# Antibody substitutions against an alpha-isopropylmalate synthase regulatory domain

Our target was an alpha-isopropylmalate synthase regulatory domain-containing protein from Acetobacterium.

Target sequence: MSSRSGSGVIDALYGAIMEAIGAPIELIDYRINSLSRGKGSLGKVTAQIRCDDQLFSGKAIEQDVMRASALALINAVNKMLLK

Starting antibody Fv, numbered sequentially along each chain: VH: DVQLQESGPSLVKPSQTLSLTCSVTGDSIDNHAWSWIRKFPGNRLEYMGFVYILDLKYYNPSLKSRISITRDTSKNQYYLDLNSVTTEDTATYYCANQANGYWGQGTLVTVSA VL: DIVLTQSPATLSVTPGNSVSLSCRASQSVSKYLHWYQQKSHESPRLLIKYASTLESGIPSRFSGSGSGTDFTLSINSVETEDFGMYFCQQTRSFPFTFGGGTKLEIK

Backbone model:
Amino acid sequence: MSSRSGSGVIDALYGAIMEAIGAPIELIDYRINSLSRGKGSLGKVTAQIRCDDQLFSGKAIEQDVMRASALALINAVNKMLLK
Amino acid sequence: DVQLQESGPSLVKPSQTLSLTCSVTGDSIDNHAWSWIRKFPGNRLEYMGFVYILDLKYYNPSLKSRISITRDTSKNQYYLDLNSVTTEDTATYYCANQANGYWGQGTLVTVSA
Amino acid sequence: DIVLTQSPATLSVTPGNSVSLSCRASQSVSKYLHWYQQKSHESPRLLIKYASTLESGIPSRFSGSGSGTDFTLSINSVETEDFGMYFCQQTRSFPFTFGGGTKLEIK
């Protein structure tokens, strides 16, 4: 599981989660926005997944957009698992 | 070769917590999601839940208020805690990595006064 | 919860003959249907995953077919070691569920 880009890392994480859980989880969308907060910019990521014909969204705000992306996906998956 | 072994008490009294350990050898528990599954008398199987990395975990809604599944990477073990048991929790409990078809041998837990 | 109904509950067969075991889902599970064998005093053994993919180390006399709601496990030329319980499991939707099982026994 490897990648040549930032979206590739998220695709790899998604693939690992899907394989480990063993249920179909469809990654629908990722959205990345910059937020200014004084001395540093923050990345806001919103991830949307679908499982069992239901949509679950997760978001995260971090200085590291890669971390925000991973956390957004994890948050969406957690909403699905807690449902 | 991956092997799973359940351990814990075979007899638990009603209202107590059933606590089981799954010891994994041959692979790191970080590499898979690890499940607990139980088989009731009469051959009915129930998927109880799983634990994975990144605090990802799932609990069957029928057990959600009573179940906790945790893991300890340093010991390469994961655990089941089932609170407030009744005689209806009498079953053979299996740890499993079902994605790859690895199951422990199972341990019978009887809930009795 | 998705209910999996296995039939027949018991199937008696003479070694050497072929059998088919049925699993019907209350709603579509696509290909996310798996078959397990469990012999007396043993843990379940995965035979078929994703409806039709034979697990490594499982004899080729086992095969699976179906998608959606109707699934079949076939055993060509049953051997004495094949007697025991057979369960289907779906992983399409949470909670994952199992069928009630089919007991394969000697006729």

Every structure and binding outcome here came from computation, and none was measured.

## F to W at position L:94

We began with F to W at position L:94, which seemed to hurt predicted binding badly. (L: and H: mark the antibody's light and heavy chains; unprefixed residues belong to the target.) In CDR-L3, L:F94 had nestled against I21, A23, M80 and L81. The variant could not be placed reliably, perhaps because tryptophan was too bulky for that hydrophobic spot.

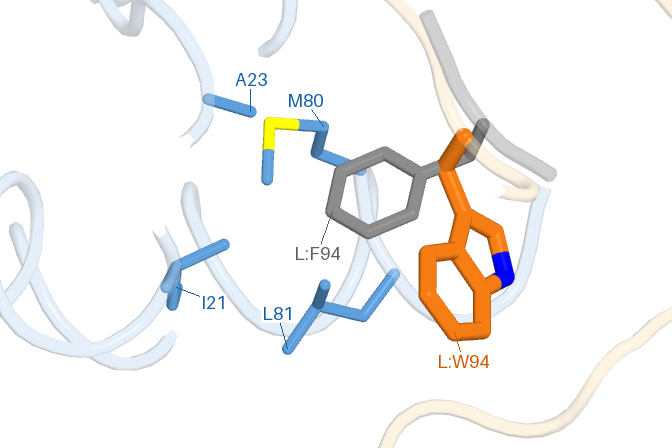
F to W at position L:94, overlaid on the earlier pose, with the old side chain gray, the new one orange and target residues I21, A23, M80 and L81 blue. The close-ups each come from a single predicted structure, whose polar contacts are dashed; some don't hold up in repeat predictions, and the text doesn't count them.

## L to I at position H:54, F to W at position L:94

Against this target, L to I at position H:54 with F to W at position L:94 was predicted to be strongly unfavorable. In CDR-H2, H:L54 had rested on I74. Again no dependable pose emerged. Tryptophan had done that alone, so we learned little about isoleucine.

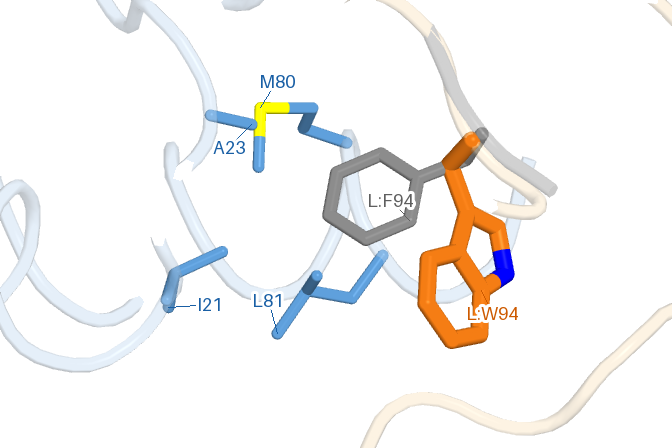
F to W at position L:94, overlaid on the earlier pose near I21, A23, M80 and L81.

## Y to P at position H:52, K to G at position H:57

Basically, Y to P at position H:52 with K to G at position H:57 pushed predicted binding downward. H:Y52 had covered I17 and A20; proline met I17 and I74 in a different pose. Glycine lost the faint contact H:K57 had made with L81. Both residues alter backbone flexibility, so either might have reshaped CDR-H2.

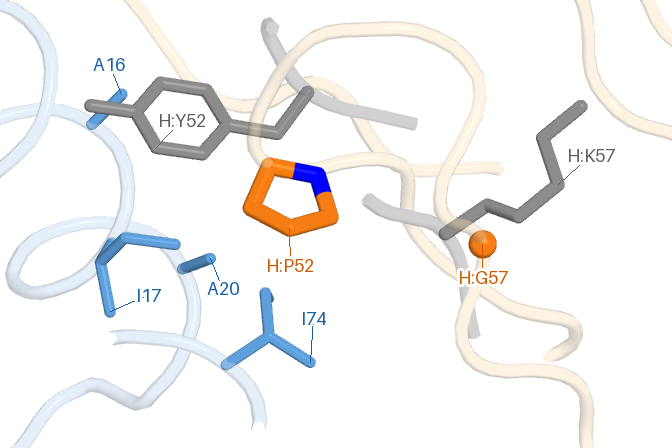
Y to P at position H:52 and K to G at position H:57, with the old binder overlaid on the new pose near A16, I17, A20 and I74.

## T to K at position L:91

The change from T to K at position L:91 seemed to help predicted binding, and this variant became the current lead. Threonine had hydrogen-bonded to the backbone of G22, whereas lysine only grazed G22, A23 and P24. Meanwhile H:Q98, in CDR-H3, gained a hydrogen bond to the backbone of I21. The benefit may therefore have been indirect.

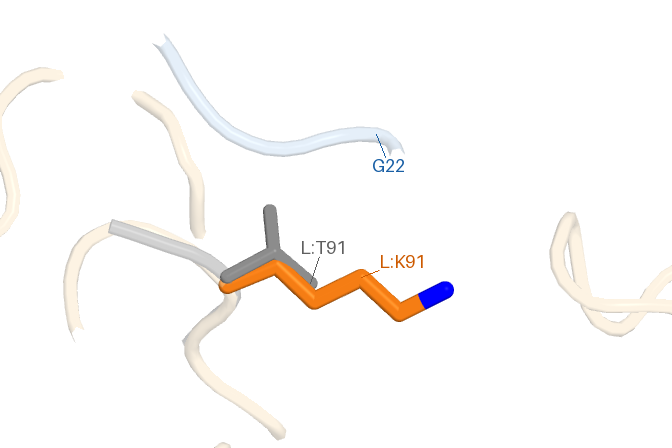
T to K at position L:91, beside G22.

## Y to R at position L:32

For Y to R at position L:32, the prediction was very unfavorable relative to the current lead. The CDR-L1 tyrosine had lain against P24. Arginine kept that contact, reached A23 and hydrogen-bonded to the backbone of G22, so the contacts alone did not explain the drop. Aromatic rings stack well on proline, and that may have mattered more.

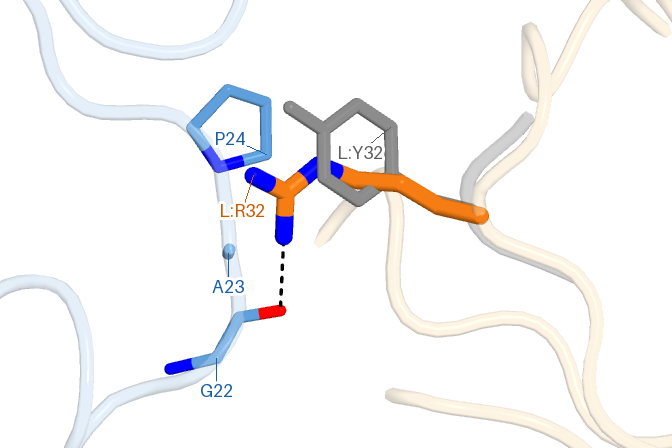
Y to R at position L:32, with G22, A23 and P24.

## F to N at position H:50, Y to N at position H:58

Together, F to N at position H:50 and Y to N at position H:58 drove modelled binding sharply downward. Both rings had touched L81, and H:F50 also I21. Now H:N50 hydrogen-bonded to the backbone of A20, while H:N58 just brushed A20 and I21. The pose shifted: H:H32 and H:A33 found E19, but H:L56 left I17, V77 and L81. The new polar bonds apparently could not replace the hydrophobic cover.

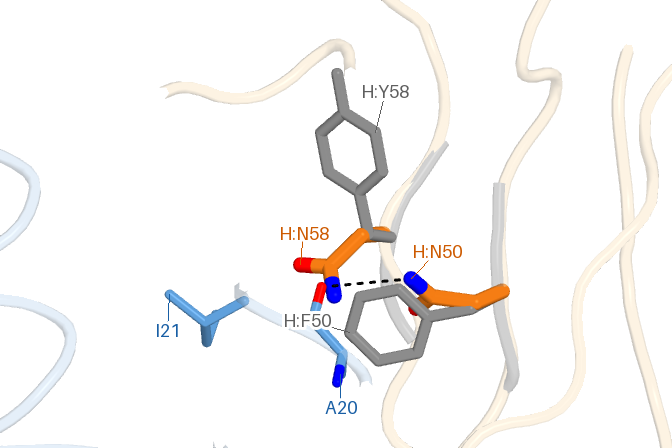
F to N at position H:50 and Y to N at position H:58, with the old binder overlaid on the new pose near A20 and I21.

## S to Y at position L:93

Changing S to Y at position L:93 appeared to hurt predicted binding greatly. Serine had hydrogen-bonded to D52; tyrosine leaned on K83 instead, and the pose moved. H:Y58 gained a hydrogen bond to N78, and L:S30 one to D52, but H:F50 lost I21 and L81, and H:L54 lost I74. A large ring here seemed to dislodge the heavy chain from its hydrophobic partners.

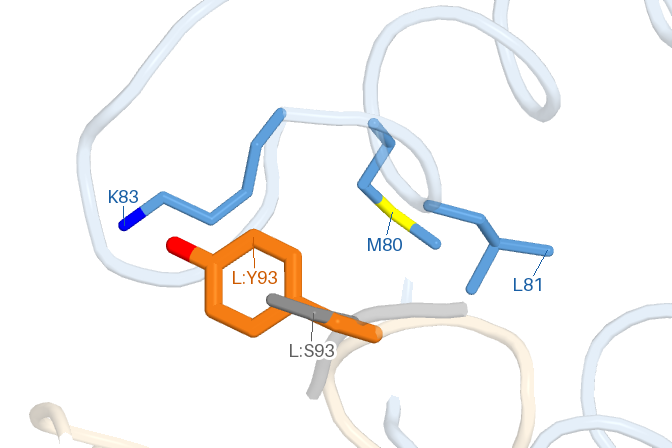
S to Y at position L:93, with the old binder overlaid on the new pose near M80, L81 and K83.

## Y to I at position H:52

On its own, Y to I at position H:52 was computed to be highly unfavorable. In the current lead, tyrosine sat on A20. Isoleucine touched L13, A16 and I17 in another pose altogether, suggesting that hydrophobicity without the flat ring was not enough.

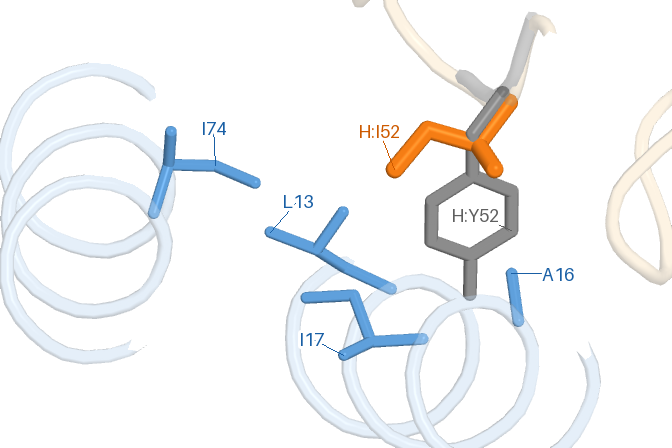
Y to I at position H:52, with the old binder overlaid on the new pose near L13, A16, I17 and I74.

## K to F at position L:91, R to Y at position L:92

In short, K to F at position L:91 with R to Y at position L:92 sent predicted binding far downward. Phenylalanine pressed on G22, which lysine had only skimmed, and tyrosine kept arginine's contact with P24. But L:F94 lost C51 and M80. The added rings may have displaced that neighbor, though we could not separate their effects.

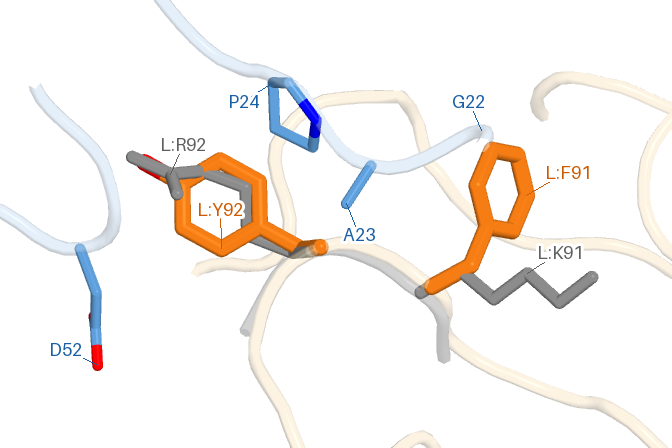
K to F at position L:91 and R to Y at position L:92, with G22, A23, P24 and D52.

## Y to L at position H:52, R to S at position L:92

The combination of Y to L at position H:52 and R to S at position L:92 seemed to hurt modelled binding severely. The antibody docked differently, with H:L52 on A16 instead of A20, and L:S92 hydrogen-bonded to K83 instead of lying against P24. This echoed isoleucine at H:52, although serine may have contributed.

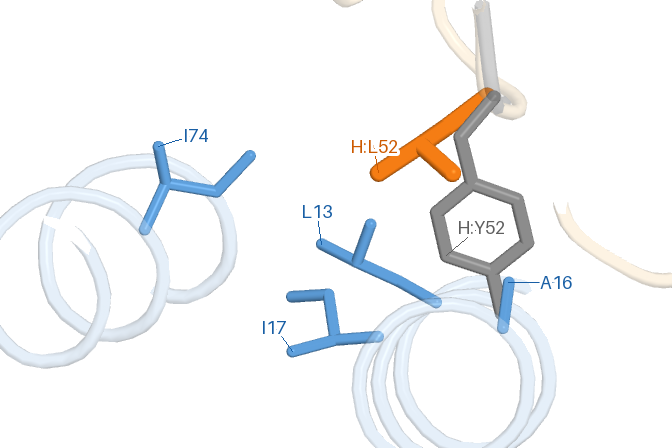
Y to L at position H:52, with the old binder overlaid on the new pose near L13, A16, I17 and I74.

## Y to N at position L:32

The prediction for Y to N at position L:32 was unfavorable. Where tyrosine had rested on P24, the shorter asparagine hardly reached G22, A23 or P24, and L:F94 lost C51 and M80. As with arginine, the result suggested that P24 suited an aromatic partner.

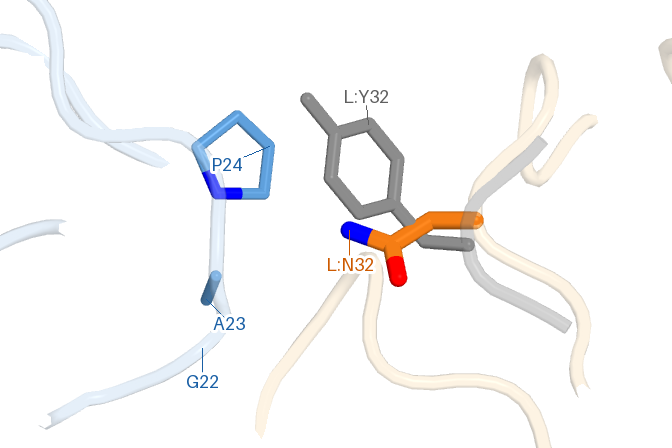
Y to N at position L:32, with G22, A23 and P24.

## L to K at position H:56

Basically, L to K at position H:56 pushed expected binding steeply downward. Leucine had fitted among I17, V77 and L81, and with lysine the model found no trustworthy pose. Burying a charge among those nonpolar side chains was probably too costly.

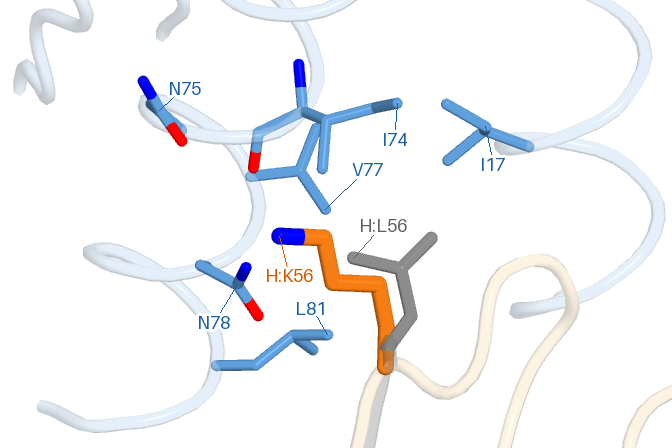
L to K at position H:56, overlaid on the earlier pose near I17, V77, N78 and L81.

## Y to F at position H:52, L to G at position H:54

Changing Y to F at position H:52 and L to G at position H:54 seemed to hurt predicted binding a great deal. Phenylalanine kept A20 and also touched I17, but glycine left I74 almost bare, and L:F94 lost C51. Removing the leucine side chain was a plausible cause, though tyrosine's hydroxyl could also have mattered.

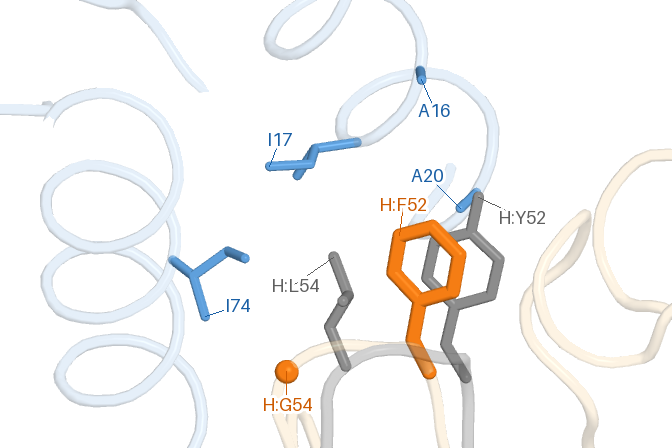
Y to F at position H:52 and L to G at position H:54, with A16, I17, A20 and I74.

## Y to S at position H:52, L to I at position H:56

Y to S at position H:52 with L to I at position H:56 was modelled as deeply unfavorable. The original residues had covered A20, I17, V77 and L81; the variant had no credible pose. Losing the ring may have sufficed, so isoleucine's effect remained unknown.

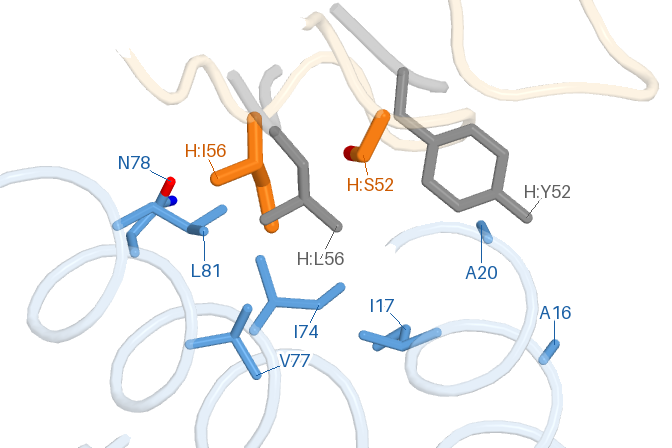
Y to S at position H:52 and L to I at position H:56, overlaid on the earlier pose near I17, A20, V77 and L81.

## L to F at position H:54, K to V at position H:57

Together, L to F at position H:54 and K to V at position H:57 pushed predicted binding upward, making this variant the current lead. Phenylalanine kept leucine's contact with I74 and extended to L13, although H:L56 lost I17. Valine, like lysine, only brushed L81. Broader hydrophobic coverage was a likely explanation, but neither substitution was tested alone.

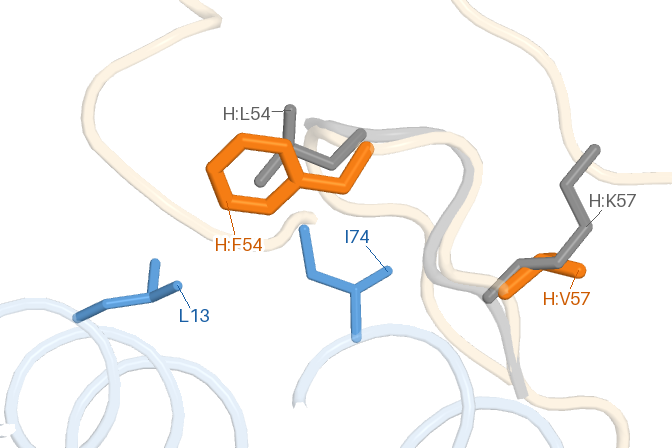
L to F at position H:54 and K to V at position H:57, with L13 and I74.

## D to G at position H:55

The change from D to G at position H:55 seemed to hurt computed binding heavily. Aspartate had only grazed N78, and glycine made no lasting contact. Yet the pose shifted and H:F54 lost L13, so aspartate may have been holding the loop in shape.

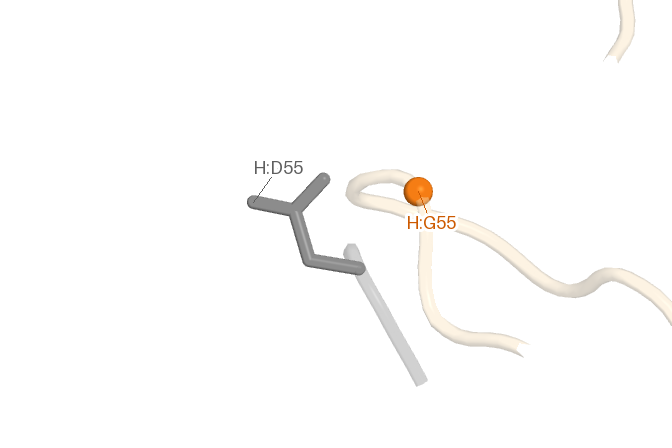
D to G at position H:55, with no target residue near enough to draw.

## What this target asked of a binder

The best design carried T to K at position L:91, L to F at position H:54 and K to V at position H:57. Its predicted binding was far better than the start's, with moderate confidence in the interface.

Final sequence: VH: DVQLQESGPSLVKPSQTLSLTCSVTGDSIDNHAWSWIRKFPGNRLEYMGFVYIFDLVYYNPSLKSRISITRDTSKNQYYLDLNSVTTEDTATYYCANQANGYWGQGTLVTVSA VL: DIVLTQSPATLSVTPGNSVSLSCRASQSVSKYLHWYQQKSHESPRLLIKYASTLESGIPSRFSGSGSGTDFTLSINSVETEDFGMYFCQQKRSFPFTFGGGTKLEIK

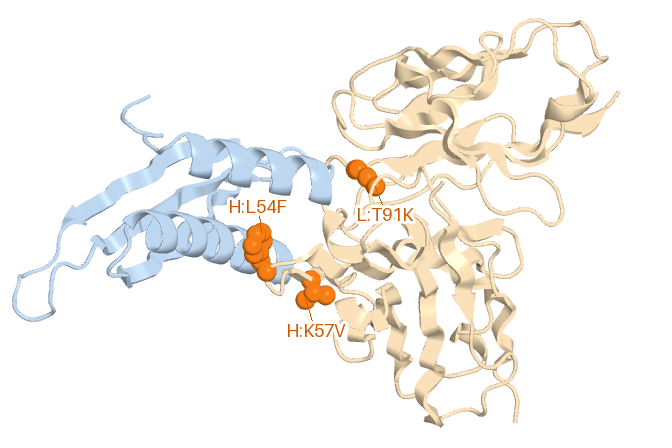
The final complex, with the target pale blue, the binder pale orange and the substituted side chains as orange spheres.

So, what did the predictions favor? On the target's helices, they favored hydrophobic cover from CDR-H2: H:F50 on I21 and L81, H:Y52 on I17 and A20, H:F54 on L13 and I74, H:L56 on V77, N78 and L81, and H:Y58 on L81. From the light chain, they favored phenylalanine at L:94, among I21, A23, C51, M80 and L81, and tyrosine at L:32 against P24.

Polar side chains served particular partners. H:Q98 hydrogen-bonded to the backbone of I21, while D52 took a hydrogen bond from L:S93 and a salt bridge from L:R92. Lysine at L:91 and aspartate at H:55 were preferred despite little direct contact.

The predictions argued against extra bulk at L:93 or L:94, a charge at H:56, glycine at H:55, and giving up the rings at H:52 or L:32. New hydrogen bonds did not rescue variants that surrendered the hydrophobic contacts.